# Stepwise changes to a nanobody directed at a ParB/Sulfiredoxin domain-containing protein

The target was a ParB/Sulfiredoxin domain-containing protein from Pseudomonadota.

Target sequence: MGDVAISNYNIVTLPVAQLRPSEEIELERAQMLAQVIAEEGRWTQPILVECSQSVIMDGHHRHFCATTLNLSFVPCVVLSYDDPNLDVTYWRDSTPVDVEQIIKAGLSGDLMKSKTTRHRLHVQLPSCSVDLNELK

Starting nanobody, numbered sequentially rather than by an antibody scheme: QVQLQESGGGLVQAGGSLRLSCAASGYTVSSAKNGWYRQAPGKEREFVAAISREGSTAYADSVKGRFTISRDNAKNTVYLQMNSLKPEDTAVYYCAALVLSLSSKYYWGQGTQVTVSS

Predicted starting complex, target first:
């Protein structure tokens, strides 16, 4: 088996406060999503997070929802940009993304516009079903 | 500085094979994630294959089993071996690199045309 066993991605629970957004959210859409999550009572879609600095790759609106619902933790999948299954492009022209720009946004808090980058994983993304009371 | 130069494209009949080469300079291919993208006329550029710094590979479903990405560290070159080519593989193919040993920037070349005739 060797050192490529990362093909079975794992969900880990991380503090909400640890995660660093890199893109702005659309507030009204995020507020509606928070209501849906609260009504379901369960967290089902993990947030994708970069491994070294905890910068959010995908799930910015869900991160806002976790804050709005006063959650302390959130299910995540931690990834490296070196992962060959991870494809990151600009929405505007589908060209590969300058990863430095994403990391700088997350570290500085100078966020990019919503829907600037598109993160796709070319294998099945794990899912979950975690009671919100366990994330408080 | 960082340069990627694709070669090996051309016209080939369906069922045939081609090997694309991407000669890299300004960085060491083993210190980067290297990949191939393609763009057919009127379509968005799409992921084809990638190889991580440690040698792990990934492929788009449409090419899996037919295409193989590899690299030669001594020649600082990345390859895409394309077998069992189909007319649907007709596109401009771009080599790309995420150079993690510099500033974590993505670079890519000017592309090479692959045309598969039926």
């Amino acid at each position: 088996m060797g050192d490529v066993a990362i093909s079975n991605y794992n969900i880990v629970t991380l503090p909400v406060a640890q995660l660093r957004p890199s893109e702005e959210i659309e507030l009204e859409r995020a507020q509606m999503l928070a209501q849906v999550i609260a009504e379901e009572g369960r967290w089902t879609q993990p947030i994708l997070v970069e491994c070294s600095q905890s910068v959010i790759m995908d799930g910015h609106h869900r991160h806002f929802c976790a804050t709005t619902l006063n959650l302390s933790f959130v299910p995540c999948v931690v990834l490296s940009y070196d992962d060959p299954n991870l494809d990151v492009t600009y929405w505007r022209d589908s060209t590969p993304v300058d990863v430095e720009q994403i990391i700088k946004a997350g570290l500085s808090g100078d966020l990019m516009k919503s829907k600037t980058t598109r993160h796709r994983l070319h294998v099945q993304l794990p899912s979950c079903s975690v009671d919100l009371n366990e994330l408080k | 500085q960082v340069q990627l130069q694709e070669s090996g494209g051309g016209l080939v009949q369906a069922g045939g094979s081609l090997r694309l080469s991407c000669a890299a300079s300004g960085y060491t291919v083993s210190s980067a994630k290297n990949g191939w993208y393609r763009q057919a006329p009127g379509k968005e550029r799409e992921f084809v294959a990638a190889i991580s710094r440690e040698g792990s590979t990934a492929y788009a479903d449409s090419v899996k089993g037919r295409f193989t990405i590899s690299r030669d560290n001594a020649k600082n070159t990345v390859y895409l071996q394309m077998n069992s080519l189909k007319p649907e593989d007709t596109a401009v193919y771009y080599c790309a690199a995420l150079v993690l040993s510099l500033s974590s920037k993505y670079y890519w070349g000017q592309g090479t045309q692959v045309t598969v005739s039926s």

All structures and binding outcomes are predictions, with no experimental measurements behind them.

## Step 1. A58→G + S103→R

In the binder, A58 of CDR2 rested against target P84 and N85, while S103 of CDR3 grazed target E100. For predicted binding, the pair of changes was beneficial, and the variant became the incumbent.

R103 formed a salt bridge with E100 despite the nearby positive charge of target K104, and the backbone of binder Y106 gained a hydrogen bond to target D98. G58 kept little contact. The new charge pair may explain the gain, although neither change was tested alone.

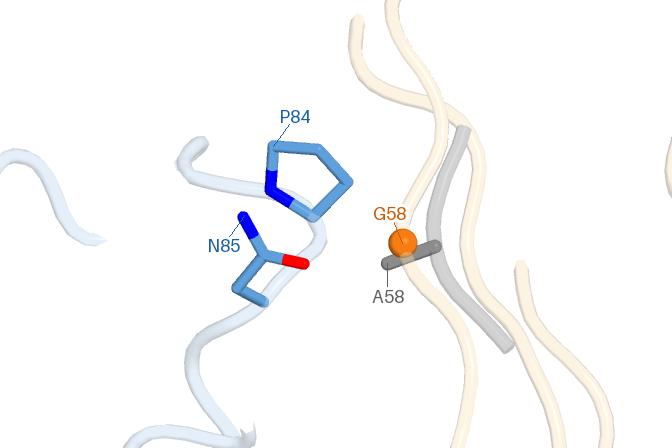
A58→G beside target P84 and N85, with the old side chain in gray, the new in orange and target residues in blue. The close-ups each come from a single predicted structure, whose polar contacts are dashed; the description keeps to bonds found in a majority of the models.

## Step 2. R53→K + S56→G + R103→G + S104→Y

Binder R53 and R103 formed salt bridges with target D82 and E100, respectively. Binder S56 brushed target P84, and S104 paired its backbone with that of target V99. Modelling the four changes suggested poorer binding, so the incumbent stood.

Both salt bridges disappeared, as did packing between binder K105 and target D98. Y104 added packing and a backbone hydrogen bond with E100, apparently too little to compensate.

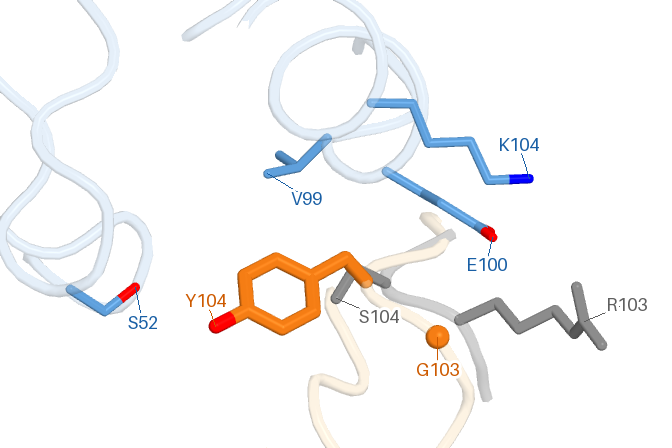
S104→Y + R103→G near target V99, E100 and K104.

## Step 3. Y106→Q

Y106, in CDR3, lay against target P96 and hydrogen-bonded through its backbone to target D98. The variant's predicted grip on the target was tighter than before, and Q106 was carried forward.

Glutamine kept the P96 contact, packed against target V97 and bonded to the V97 backbone through both its main chain and its side chain. A flexible amide probably suited this exposed stretch of backbone better than an aromatic ring did.

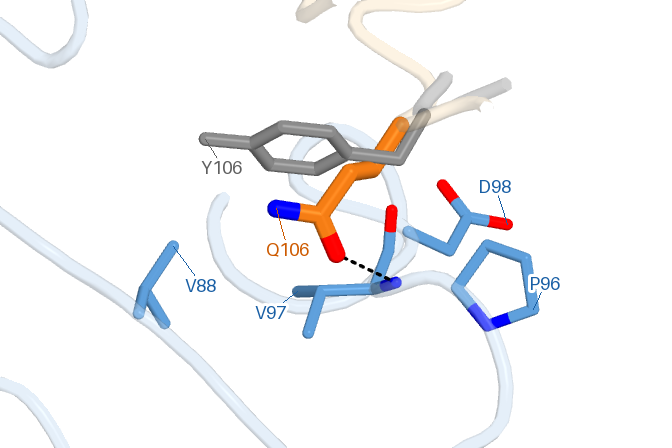
Y106→Q with target V88, P96, V97 and D98.

## Step 4. Y59→N + L102→P + S104→L + K105→R

Y59 of CDR2 skimmed target N85 and H122. In CDR3, L102 had no lasting contact, S104 engaged target V99, and K105 just reached target V97. The changes appeared to leave predicted affinity higher, and all four entered the incumbent.

L104 packed against V99 and extended the backbone pairing to target E100. N59 and R105 remained peripheral, and P102 stayed off the target. Binder R103 traded its E100 salt bridge for one with target D98, while binder L100 lost its packing against target D82. Leucine may have suited the hydrophobic V99 and proline may have stiffened the loop, but their contributions were not separated.

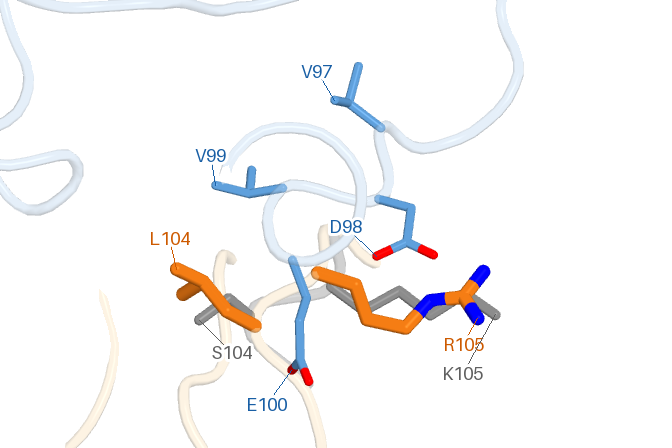
S104→L + K105→R alongside target V97 through E100.

## Step 5. K33→R + R53→L

K33 of CDR1 hydrogen-bonded to the backbone of target Y81, D83 and L86, and R53 of CDR2 formed a salt bridge with target D82. As far as computed binding went, the pair was strongly detrimental and was discarded.

No reliable binding pose emerged. Lysine's compact ammonium group can sit among several backbone carbonyls, an arrangement that arginine's broad, flat tip may not have fitted. Removing the charge at position 53 could also have contributed.

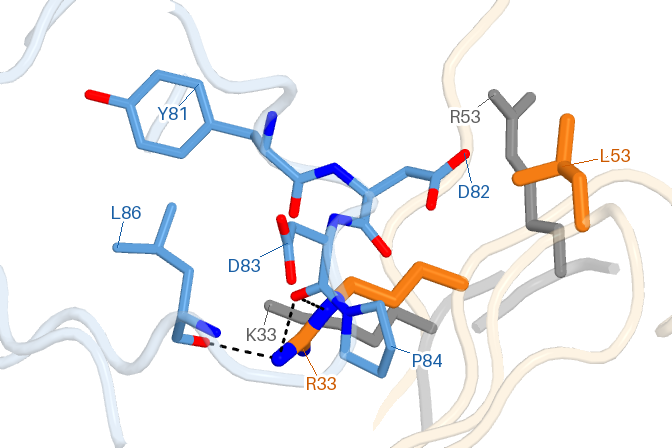
K33→R + R53→L near target Y81, D82, D83 and L86.

## Step 6. A32→G + R53→T + R103→G + Q106→S

Binder A32 grazed target D82, the salt-bridge partner of R53. In CDR3, R103 paired with target D98, and Q106 bonded to the backbone of target V88 and V97. The calculation suggested essentially unchanged binding, and the incumbent was retained.

Both arginine salt bridges were lost, but T53 hydrogen-bonded to D82 and S106 still reached the V97 backbone. Binder R105 also gained a salt bridge with target E100. Gains and losses plausibly cancelled.

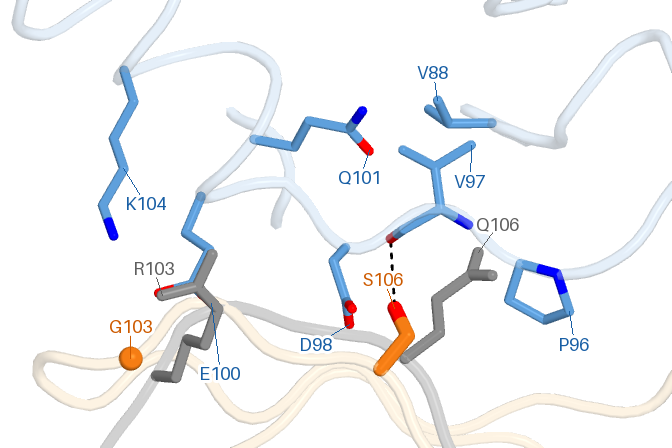
Q106→S + R103→G with target V88, P96, V97, D98 and E100.

## Step 7. K33→Y + R103→K

Binder K33 held the backbone of target Y81, D83 and L86, while R103 contacted target D98 and E100. The variant's modelled grip was far looser than before, and it was set aside.

The nanobody could not be placed with confidence. Because R103→K preserved the positive charge, the loss of K33 was the likelier cause, though this step alone could not establish that.

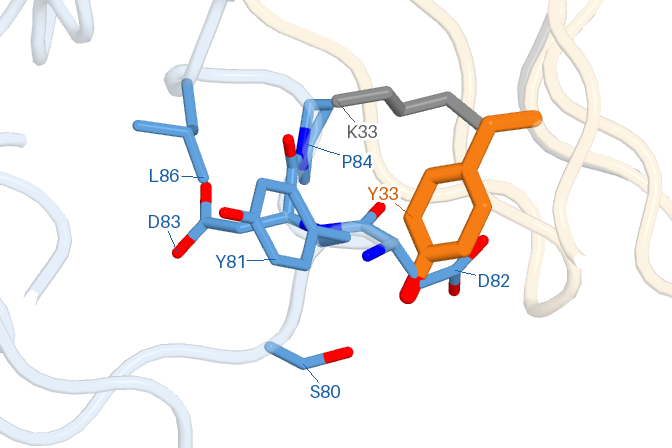
K33→Y, laid onto the earlier design's pose, with target Y81, D82, D83 and L86.

## Step 8. R53→S + S56→D

In CDR2, R53 engaged target D82 through packing, a backbone hydrogen bond and a salt bridge, whereas S56 only brushed target P84. The changes seemed to leave predicted affinity about where it was, and neither was adopted.

S53 kept the backbone bond and added a side-chain hydrogen bond to D82, while D56 remained marginal. As in step 6, a small hydroxyl residue appeared able to stand in for the arginine.

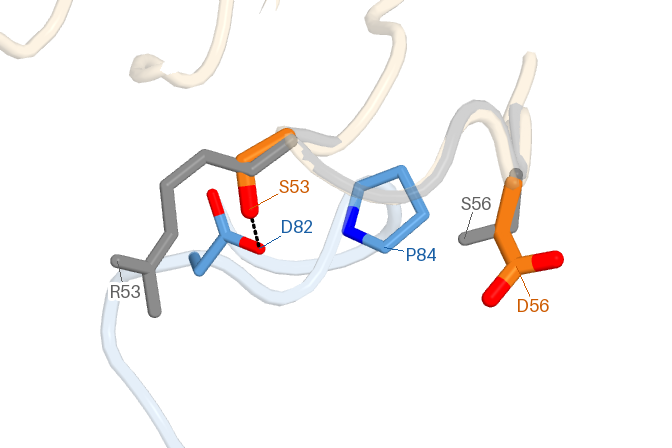
R53→S + S56→D beside target D82 and P84.

## Step 9. S52→K + N59→S

Binder S52 sat against target D82 and P84, and N59 lightly touched target N85 and H122. In terms of expected binding, these CDR2 changes were highly detrimental, leaving the incumbent in place.

The prediction gave no dependable pose. Although lysine might have complemented the charge of D82, its long side chain probably lacked room where serine had fitted. An effect of N59→S could not be excluded.

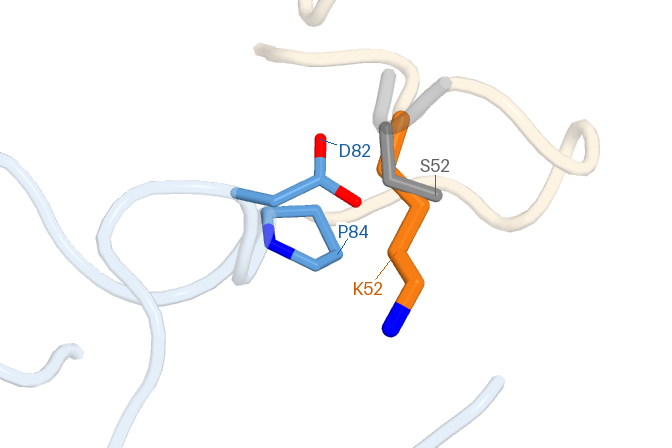
S52→K next to target D82 and P84.

## Step 10. K33→L + N59→F + L104→I + Q106→D

Three of the original residues bonded to target backbone: K33 at Y81, D83 and L86, L104 at V99 and E100, and Q106 at V88 and V97. Binder N59 skimmed target N85 and H122. Modelling pointed to much poorer binding, and the variant was dropped.

Its placement was too uncertain to assign contacts. Leucine could not supply the lysine's hydrogen bonds, and D106 would have brought negative charge near target D98. Either might have destabilized the interface.

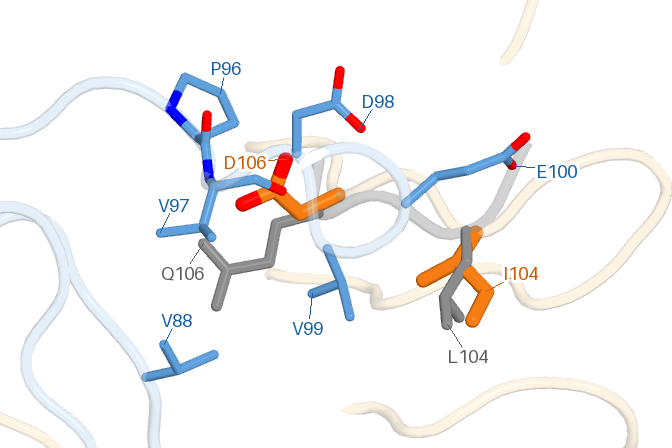
Q106→D + L104→I, overlaid on the earlier design's pose, with target V88 and P96 through E100.

## Step 11. L98→I + Q106→W

In CDR3, L98 packed against target Y81 and V99, and Q106 bonded to the backbone of target V88 and V97. The computed hold on the target was much looser, so the incumbent remained.

I98 scarcely reached either partner. W106 still lay against target P96 and V97 and kept a side-chain bond to V97, but lost the V88 bond and the main-chain pairing. Binder R103 also lost its salt bridge with target D98. Isoleucine's branching near the backbone and tryptophan's bulk may both have disturbed the fit.

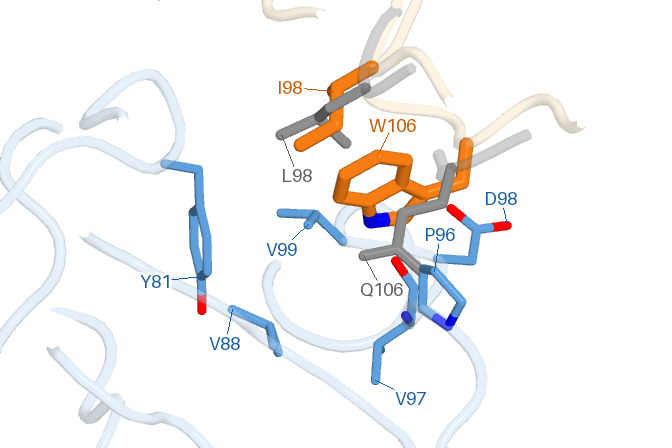
Q106→W + L98→I among target Y81, V88, P96, V97 and V99.

## Step 12. K33→R + S52→A + R53→H + T57→S

Binder K33, S52 and R53 converged on target D82, with K33 also bonding to the surrounding backbone. Binder T57 grazed target P84 and N85. Together, the changes appeared to leave expected affinity far lower, and none was kept.

No trustworthy complex was obtained. The result echoed step 5 and suggested that positive charge alone was insufficient at position 33, although both variants also altered position 53.

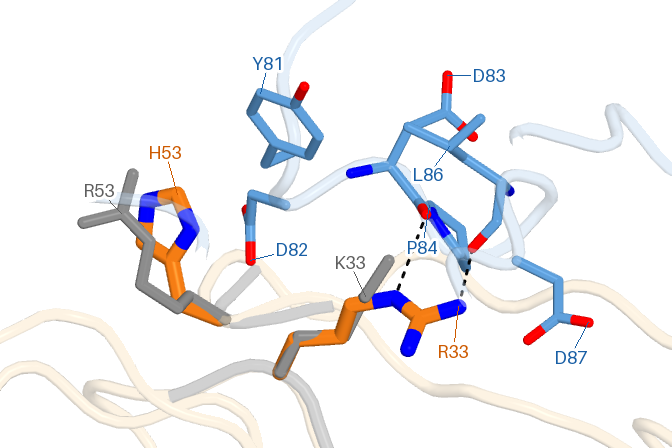
K33→R + R53→H near target Y81, D82, D83 and L86.

## Step 13. K33→L + S56→A + G58→Y + P102→F

Binder K33 bonded to the backbone of target Y81, D83 and L86. Binder S56 and G58 lay at the edge of target P84, and P102 made no persistent contact. For predicted binding, the combination was severely detrimental and was not carried forward.

The modelled complex was again unreliable. Loss of the lysine's hydrogen bonds was a plausible cause, perhaps compounded by crowding from Y58.

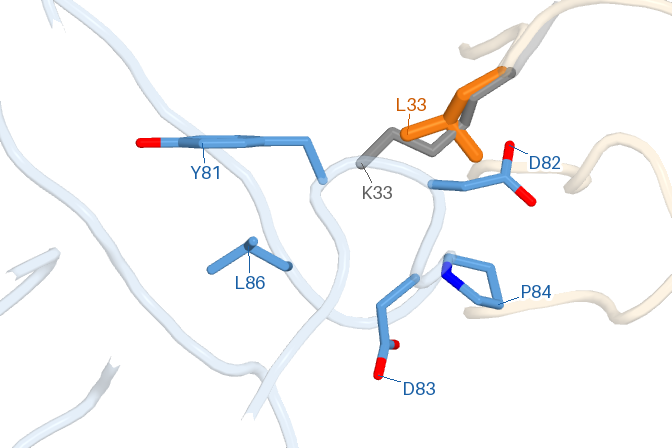
K33→L, superimposed on the earlier design's pose, with target Y81, D82, D83 and L86.

## Step 14. K33→Y

This change replaced only the CDR1 lysine, which leaned on target D82 and bonded to the backbone around it. The calculation indicated far poorer binding, and K33 was retained.

No convincing pose was found, so this change sufficed to reproduce the outcome of step 7. Tyrosine's rigid ring and neutral hydroxyl presumably could not replace an ammonium group donating hydrogen bonds in several directions.

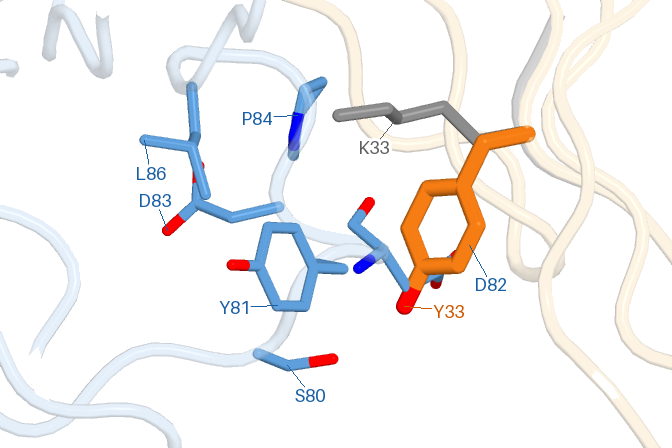
K33→Y, placed on the earlier design's pose, with target S80 through P84 and L86.

## Step 15. G58→S + L98→Y

Binder G58 lightly touched target P84 and N85, while L98 nestled against target Y81 and V99. The variant's predicted grip was far looser than the incumbent's, and it was discarded.

S58 packed against P84 and N85 and hydrogen-bonded to N85. However, Y98 lost the Y81 contact, and binder W108 lost a bond to the backbone of target S94. Together with step 11, this suggested that leucine's shape mattered at position 98, although neither step isolated it.

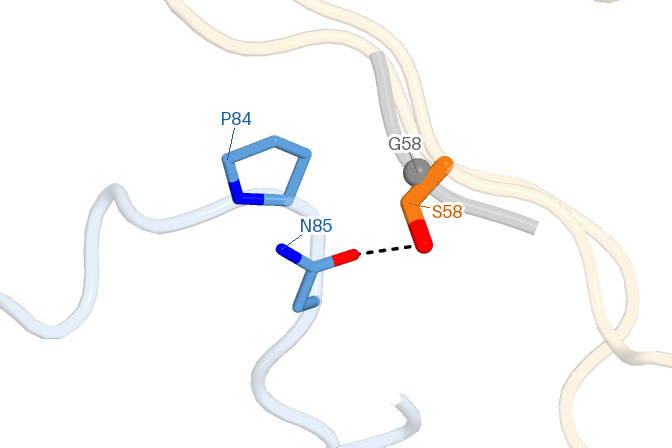
G58→S beside target P84 and N85.

## The resulting design and the target's preferences

The best design came from step 4 and carried A58→G + Y59→N + L102→P + S103→R + S104→L + K105→R + Y106→Q. Its predicted binding was far better than that of the starting nanobody, and its interface was modelled with confidence.

Final sequence: QVQLQESGGGLVQAGGSLRLSCAASGYTVSSAKNGWYRQAPGKEREFVAAISREGSTGNADSVKGRFTISRDNAKNTVYLQMNSLKPEDTAVYYCAALVLSPRLRQYWGQGTQVTVSS

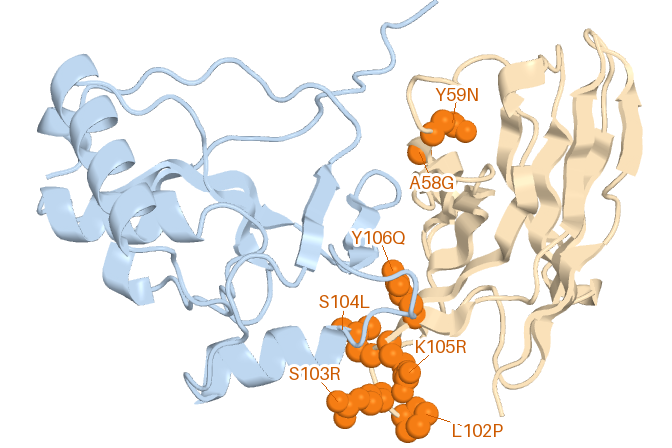
The whole final complex, with the target in pale blue, the binder in pale orange and side chains that differ from the start as orange spheres.

The predictions favored a binder that hydrogen-bonded to the target's exposed backbone. Lysine at binder position 33 served target Y81, D83 and L86, glutamine at 106 served V88 and V97, and the main chain at 104 paired with V99 and E100. Around these, the favored design had leucines at 98 and 104 against target V99, small residues at 52 and 58 near target P84, and a CDR3 arginine within reach of target D98 or E100. Position 53 accepted arginine, serine or threonine as a partner for target D82. Framework residues Y37, E44, F47 and W108 also made contacts but were never varied.

The predictions argued most clearly against replacing binder K33. On the weaker evidence of combined changes, they also disfavored lysine at binder position 52, isoleucine or tyrosine at 98, and tryptophan or aspartate at 106.